The starting design is a 73-residue minibinder that rests two helices and the loop between them against its target, the 9.5 kDa culture filtrate antigen cfp10A. All structures and binding outcomes described here are computed, not measured.

Target sequence: MPVILVPSSLRRYTAQQAQVTVEGDTVQSVLDSLVDDLPEMRGHLFTANRLRPFVMVFKNGQDIRLLDGLETPVESRDEIRILASIAGG

Starting design: GPPMTEEEFLKLIKEGDEEKLREAVKKYSHKSIMFNFLKFMGVDFDENEDFEVDYDEEEALSLLRNAVIKYNQ

The two are predicted to dock like this:
């Protein structure tokens, strides 16, 4: 299961854990699994069915926009980092 | 930290010097680094939208490193 590095601003939803593991074989399916496991994170990452503009995702240190976007393949040894903004309180 | 200008951002990524990227992360506002990164990546966003960023240094450095990668593609 790939490791998800949780943005510091959202660790209140992971019991202050900096990382969690989820199932998934694409970035899309990894993010879907994450918000299914942690429903309170959904609104911080997505607006409707799209990632919010200020949410950024990296696979093994590389922005997925430089790869295949949400369809980027993910393997069990991969590290997925999420950066998010903090919108009003 | 003070806001990084677009000129300062472009100079950093064109040079691609890891030591200078690390110095910039300590010196400049991370929100301004994020804005420059998004503009460079061609992402549409509203600069006047009121929000905050809470990056640690490695998170902010990731933005600069990826801009260097894109510049060299």
């Amino acid at each position: 299961m790939p490791v998800i590095l949780v943005p510091s601003s959202l660790r209140r939803y992971t019991a202050q854990q900096a990382q969690v593991t989820v199932e998934g074989d694409t970035v899309q399916s990894v993010l879907d699994s994450l918000v299914d496991d942690l429903p309170e994170m959904r609104g911080h990452l997505f607006t409707a069915n799209r990632l919010r503009p200020f949410v950024m995702v990296f696979k093994n240190g590389q922005d997925i926009r430089l790869l295949d976007g949400l369809e980027t393949p993910v393997e069990s040894r991969d590290e997925i980092r999420i950066l998010a903004s903090i919108a009003g309180g | 930290g003070p806001p990084m200008t677009e000129e300062e951002f472009l100079k950093l990524i064109k040079e691609g010097d890891e030591e200078k990227l690390r110095e910039a992360v300590k010196k400049y506002s991370h929100k301004s680094i994020m804005f420059n990164f998004l503009k460079f990546m061609g992402v549409d966003f509203d600069e006047n939208e009121d929000f905050e960023v809470d990056y640690d240094e490695e998170e902010a450095l990731s933005l600069l490193r990826n801009a260097v990668i894109k510049y060299n593609q």

The binder's third helix lays Met34, Phe37 and Leu38 across target Phe54 and Met56, while binder Met41 reaches target Arg65 and Leu66. The following loop adds Phe45 and Phe51 around target Phe54, and the backbone of binder Glu52 pairs with that of target Ile86. On the binder's fourth helix, Glu59 forms a salt bridge with target Arg81, Leu63 covers a hydrophobic patch on the target's strands, and Asn66 hydrogen-bonds to a target loop.

## Round 1

Problem: In which direction does E52Q+N66K push predicted binding?

Solution: Sharply downward. The variant has no reliable bound pose, so its contacts cannot be read. Binder Glu52 bonds through its backbone, which glutamine shares, whereas Asn66 bonds to the backbone of target Gly61 and Asp63. A long, charged lysine may fit there poorly, though the pair does not isolate it.

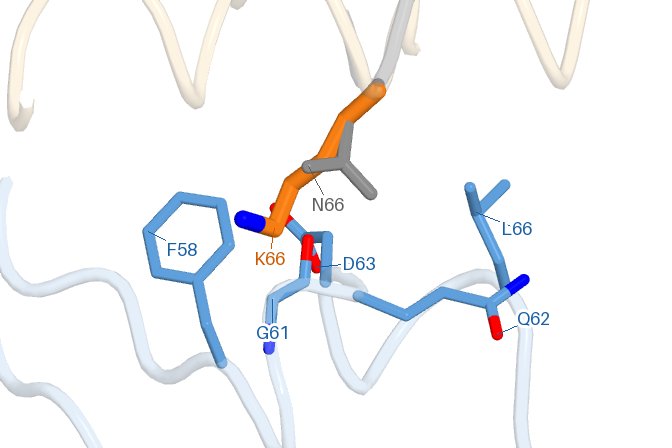
N66K, with the variant laid onto the earlier pose, shows the old side chain in gray, the new in orange, and target Phe58, Gly61, Gln62, Asp63 and Leu66 in blue. Dashes in these pictures mark polar contacts in a single prediction; the text counts only contacts that most of the models share.

## Round 2

Problem: Gain, loss or no change from M41Y+D46M?

Solution: A large predicted loss. Binder Tyr41 keeps methionine's contacts with target Arg65 and Leu66 and adds Asp63, while loop position 46 gives up a faint touch on target Phe54. Elsewhere, binder Val43 leaves target Arg65, and binder Glu59 trades its salt bridge for hydrogen bonds to target Ser8. The bulkier ring may shift the interface, but either substitution could contribute.

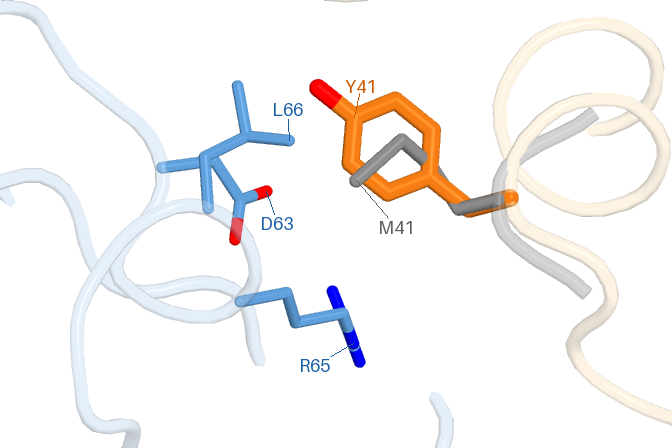
M41Y is shown with target Asp63, Arg65 and Leu66.

## Round 3

Problem: How does N66H alter the interaction between binder and target?

Solution: The predicted interaction is greatly diminished. Histidine retains the contact with target Phe58 and the bond to Gly61, but loses asparagine's bond to Asp63 and its packing against Gln62, Asp63 and Leu66. Binder Glu59's salt bridge also goes. The ring apparently cannot reproduce the small amide's geometry.

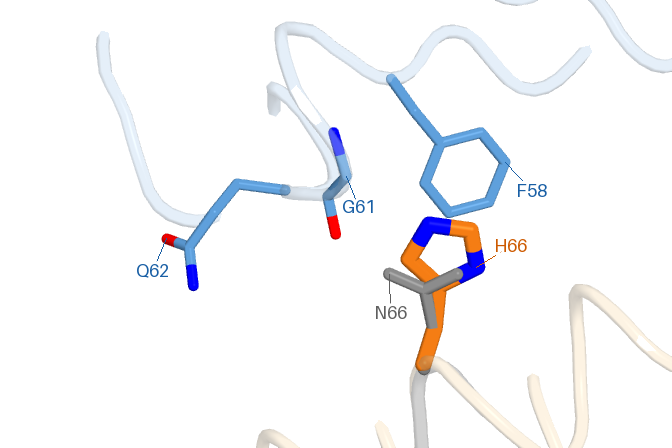
N66H is shown with target Phe58, Gly61 and Gln62, with the old binder laid onto the new pose.

## Round 4

Problem: If the best design so far acquires D54H+K70W, which way does binding move?

Solution: Downward, the prediction says. Binder position 54 keeps its backbone hydrogen bond to target Ser8, and Trp70, like lysine, lies against target Leu66. However, binder Met41 and Val43 lose target Leu66 and Arg65 respectively, and binder Glu59 switches from target Arg81 to Ser8. The cost seems indirect and cannot be assigned to either substitution.

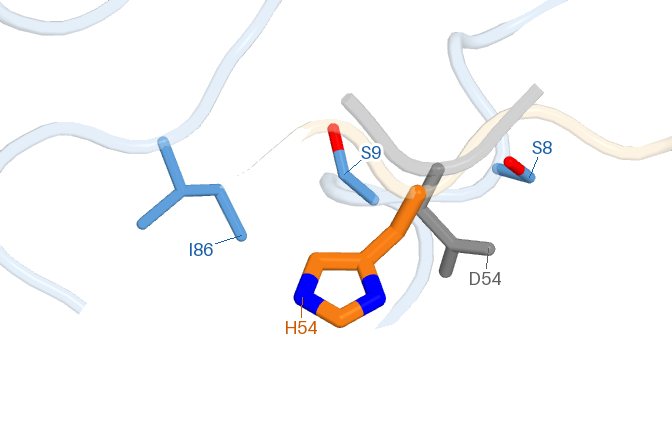
D54H is shown with target Ser8, Ser9 and Ile86.

## Round 5

Problem: If you try L63R, what outcome should you anticipate?

Solution: A steep decline in predicted binding. Binder Leu63 nestles among target Met56, Phe58 and Leu83, whereas arginine only grazes Met56. Binder Phe51, Tyr55 and Glu59 lose contacts too. Burying a charge on this oily patch probably costs it favorable interactions with water and offers little in return.

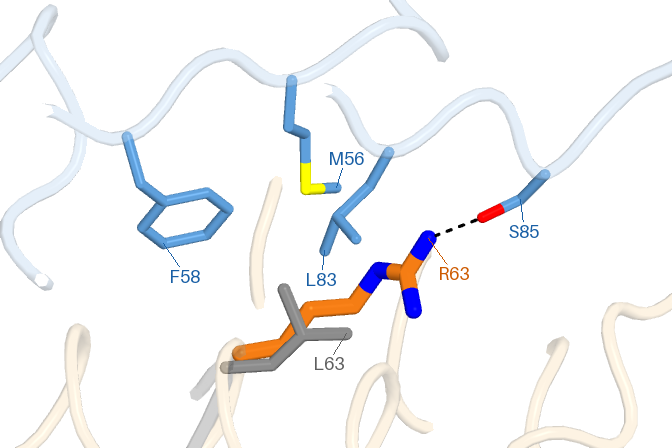
L63R is shown with target Met56, Phe58, Leu83 and Ser85.

## Round 6

Problem: I'm considering ordering the I69L variant. Does it bind better or worse than the best design so far?

Solution: Neither; it is predicted to be about the same. On the binder's fourth helix, isoleucine's packing against target Leu66 becomes a light brush with Gln62 and Leu66. A close fit at this edge seems dispensable.

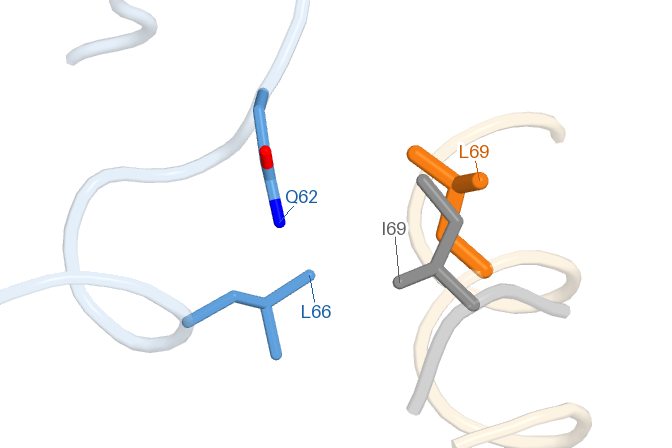
I69L is shown with target Gln62 and Leu66.

## Round 7

Problem: In which direction does E52N push binding?

Solution: Nowhere; predicted binding stays put. Binder Asn52 makes the same backbone hydrogen bond with target Ile86 as glutamate. That bond uses no side-chain atoms, which likely explains why a shorter, neutral residue serves equally well.

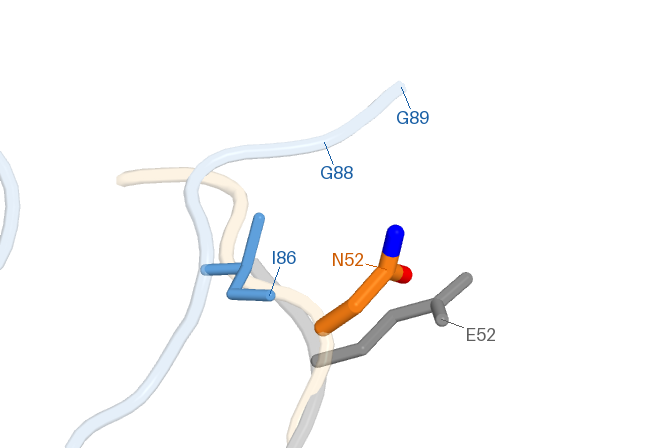
E52N is shown with target Ile86, Gly88 and Gly89.

## Round 8

Problem: Gain, loss or no change from Q73I?

Solution: Essentially no predicted change. The binder's terminal glutamine only skims target Gln62 and Leu66, and isoleucine skims Leu66 alone. Binder Met41 picks up target Asp63 without evident benefit. Extra hydrophobicity probably offers little where so little is buried.

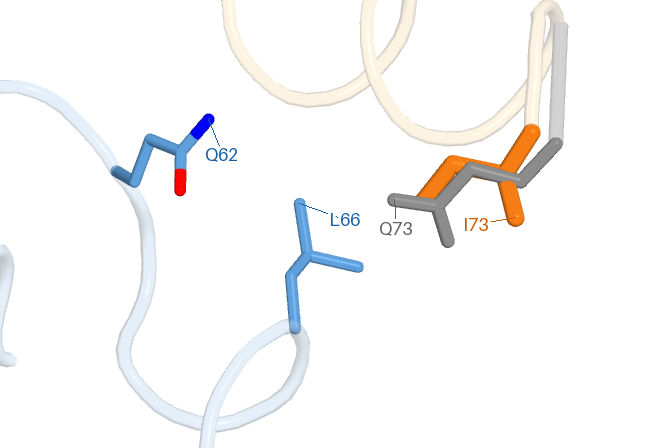
Q73I is shown with target Gln62 and Leu66.

## Round 9

Problem: How does N66Y alter the interaction with the target?

Solution: The modelled interaction is diminished. Binder Tyr66 lies against target Phe58, Gly61 and Arg81 and hydrogen-bonds to Arg81, but asparagine's bonds to the target backbone disappear. Binder Glu59 loses its salt bridge, while binder Asp56 gains one with target Arg11. The new contacts apparently fail to repay those lost.

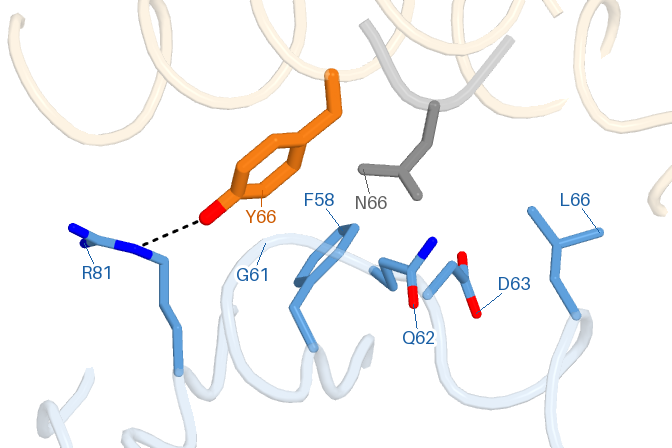
N66Y is shown with target Phe58, Gly61, Gln62, Asp63, Leu66 and Arg81.

## Round 10

Problem: Suppose the best design so far acquires F37A+F45R. Which way does binding move?

Solution: Far downward, by prediction, and no dependable pose emerges. The pair removes the binder ring covering target Met56 and Asp63 and another resting on target Phe54. Losing so much hydrophobic surface is a plausible cause, though each substitution's share is unknown.

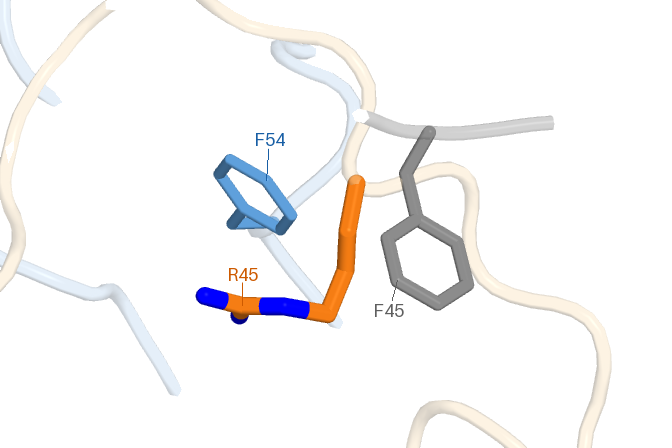
F45R is shown with target Phe54.

## Round 11

Problem: What would you anticipate from M34P+E59D?

Solution: Essentially no change in computed binding. Binder Asp59 preserves the salt bridge to target Arg81 and the contact with Leu83. Binder Pro34 meets target Phe54 more loosely than methionine, and binder Leu63 loses target Leu83, but binder Asp54 gains hydrogen bonds to target Ser8 and Ser9. These effects may cancel.

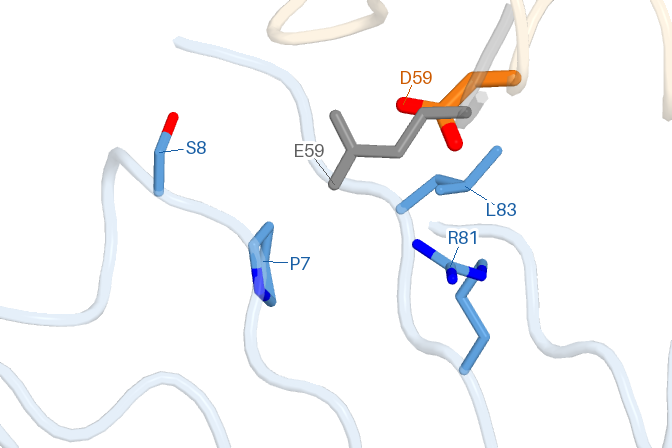
E59D is shown with target Pro7, Ser8, Arg81 and Leu83.

## Round 12

Problem: Before I order E52M, does it bind better or worse than the best design so far?

Solution: Neither; the prediction is about level. The backbone bond to target Ile86 persists, and binder Met34 adds a contact with target Met56. Acidic, polar and hydrophobic residues all fare alike at binder position 52, suggesting that its backbone does the work.

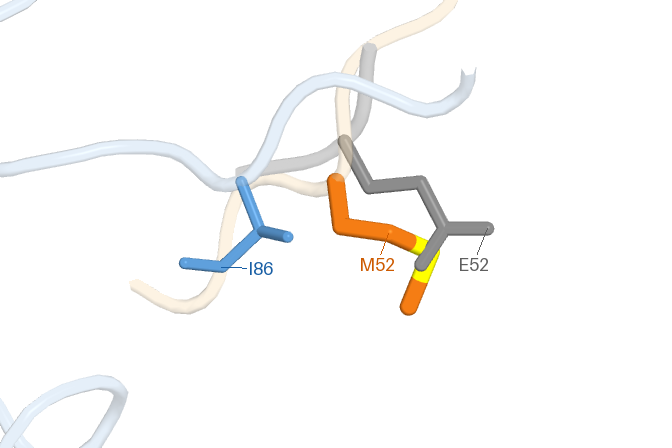
E52M is shown with target Ile86.

## Round 13

Problem: In which direction does F37Y push predicted binding?

Solution: Upward, and the substitution is carried forward. On the binder's third helix, tyrosine keeps the ring against target Met56 and turns simple packing with target Asp63 into a hydrogen bond. Binder Asp54 also gains a bond to target Ser8. A ring tipped with a hydroxyl seems well suited to this border between hydrophobic and acidic surface.

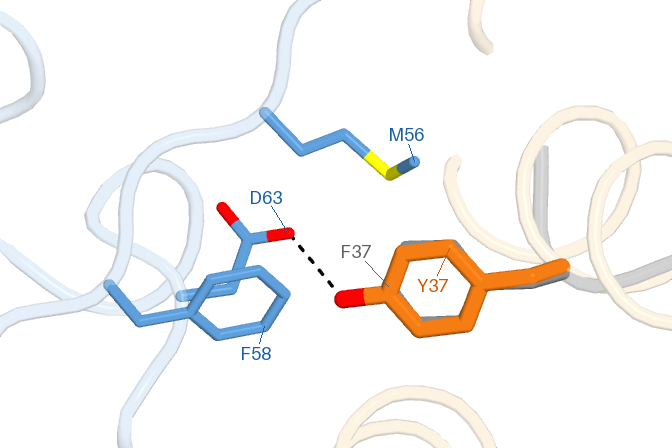
F37Y is shown with target Met56, Phe58 and Asp63.

## Round 14

Problem: Gain, loss or no change from D44I?

Solution: No real change is predicted relative to the F37Y design. Either residue at this binder loop position only brushes target Pro53, so isoleucine probably has little to bury against. Binder Phe35 loses contact with target Phe54 at no apparent cost.

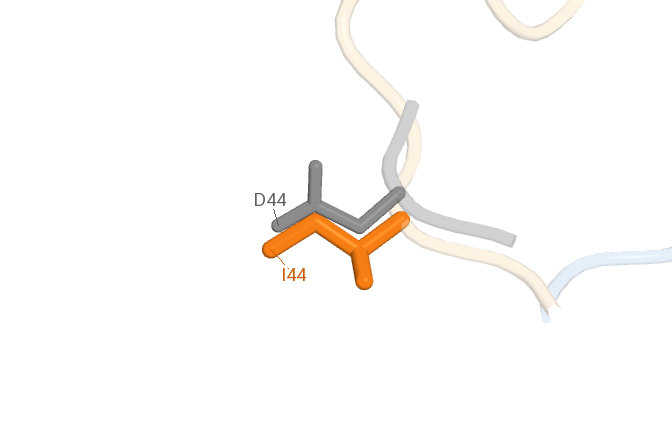
D44I is shown with no target residue near enough to draw.

## Round 15

Problem: How does Y55F+D56S alter the interaction?

Solution: The predicted interaction is enhanced, and both substitutions join F37Y in the best design so far. The contacts do not explain why. Binder Tyr55 rests on target Leu83, whereas Phe55 only grazes target Met56, Leu83 and Ala84, and binder position 56 has no lasting contact before or after. Neither loop substitution can be credited alone.

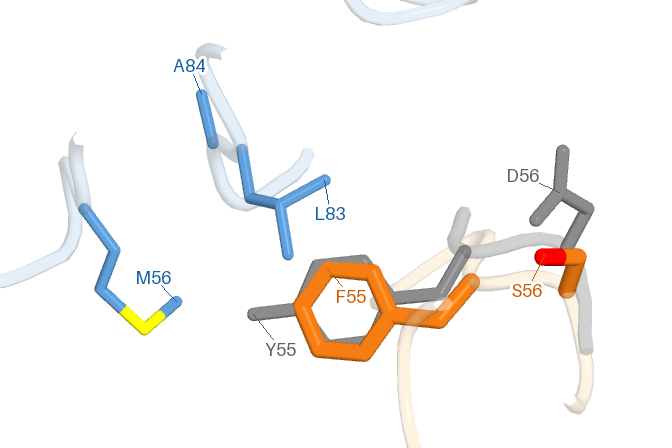
Y55F+D56S is shown with target Met56, Leu83 and Ala84.

## Round 16

Problem: If the best design so far takes on L63F+N66Y, where does binding go?

Solution: Steeply downward in the prediction, with no trustworthy pose. Larger rings replace binder Leu63, which sits on target Met56 and Phe58, and binder Asn66, which bonds to the target backbone. Crowding is plausible. N66Y alone is unfavorable in the starting design, but L63F is not tested separately.

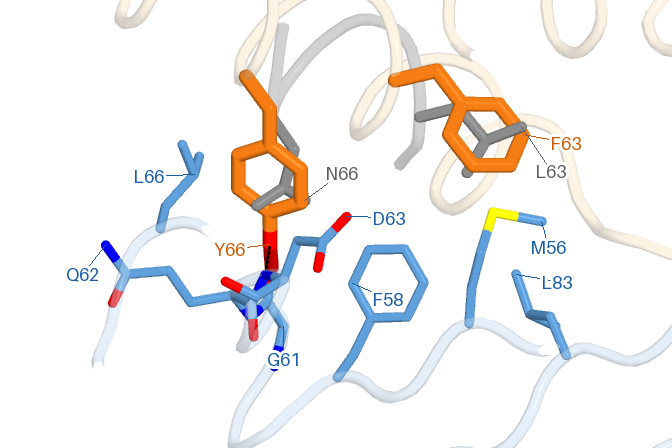
L63F+N66Y is shown with target Met56, Phe58, Gly61, Asp63 and Leu83, among others.

## Round 17

Problem: If you try Y37V, what should you expect?

Solution: A large decline in modelled binding. Valine makes no lasting target contact, giving up both the packing on target Met56 and the bond to Asp63. Binder Phe35 and Met41 also lose target Phe54 and Arg65 respectively. Valine is probably too short to span the gap.

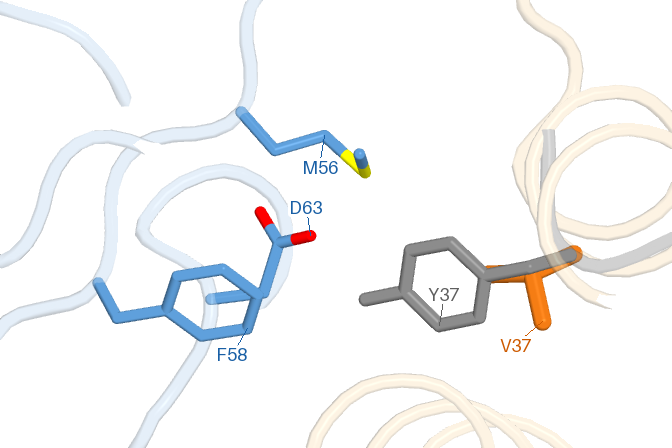
Y37V is shown with target Met56, Phe58 and Asp63.

## Round 18

Problem: I might order Y37I+S62N. Does it bind better or worse than the best design so far?

Solution: Much worse; predicted binding drops. Binder Ile37 hardly reaches target Met56 and cannot bond to Asp63, and binder Phe35 and Met41 lose the same contacts as with valine. Binder position 62 exchanges a faint touch on target Phe58 for a bond to the Gly61 backbone. The resemblance to Y37V points to the missing tyrosine, though S62N's own effect is unknown.

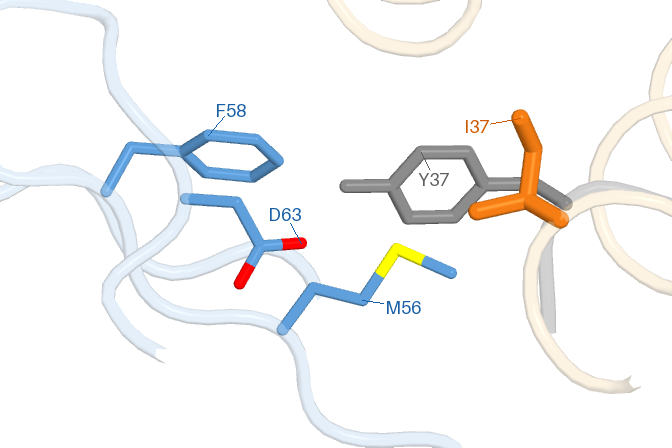
Y37I is shown with target Met56, Phe58 and Asp63.

## Round 19

Problem: In which direction does F51V push predicted binding?

Solution: Upward, and the substitution is kept. Binder Val51 holds on to target Phe54 but gives up phenylalanine's contacts with Ser85 and Ala87. Meanwhile, binder Glu49 settles against target Phe54 and binder Val53 against target Ser85. The smaller side chain may let its loop neighbors fit more closely.

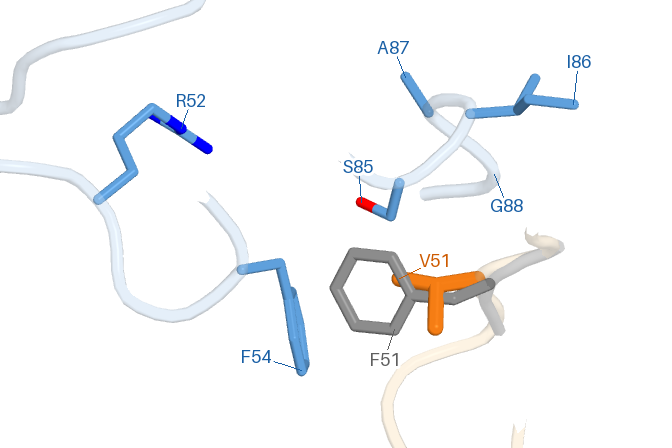
F51V is shown with target Arg52, Phe54, Ser85, Ile86, Ala87 and Gly88.

## What the target wants

The best design overall carries F37Y+F51V+Y55F+D56S and is predicted to bind far better than the start, with a confidently modelled interface.

Final design: GPPMTEEEFLKLIKEGDEEKLREAVKKYSHKSIMFNYLKFMGVDFDENEDVEVDFSEEEALSLLRNAVIKYNQ

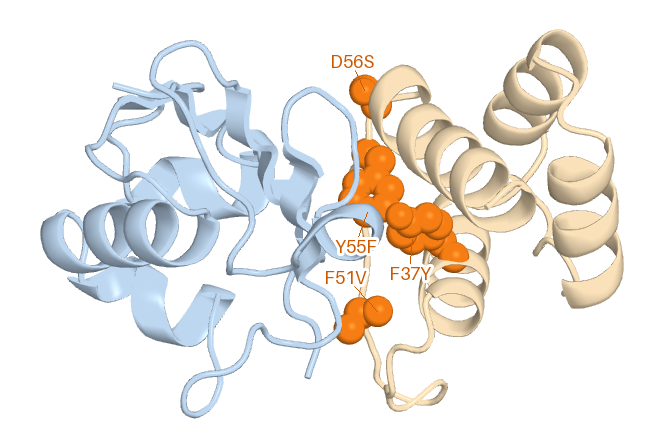
The final complex shows the target in pale blue, the binder in pale orange, and side chains that differ from the start as orange spheres.

The predictions favor a hydrophobic cover for target Phe54, Met56 and Phe58, supplied by binder Met34, Phe35, Leu38, Phe45, Val51 and Leu63. Beside it, binder position 37 does best with tyrosine, whose ring reaches target Met56 and whose hydroxyl can bond to target Asp63. Binder position 66 favors asparagine, a compact amide that bonds to the backbone of target Gly61 and Asp63. An acidic residue at binder position 59 also looks useful: its salt bridge with target Arg81 vanishes in several poorer variants, although no round isolates that contribution.

In the binder's loop, the predictions favor valine over phenylalanine at 51, and Phe55 together with Ser56. The backbone pairing with target Ile86 tolerates varied side chains at binder position 52, and the substitutions tried at binder positions 44, 69 and 73 matter little.

The predictions argue against arginine at binder position 63, larger side chains at 66, and short aliphatic residues at 37. The bulkier pairs M41Y+D46M and D54H+K70W also fare poorly. What they favor is a side chain sized to its space, with polar groups placed where the target offers a partner.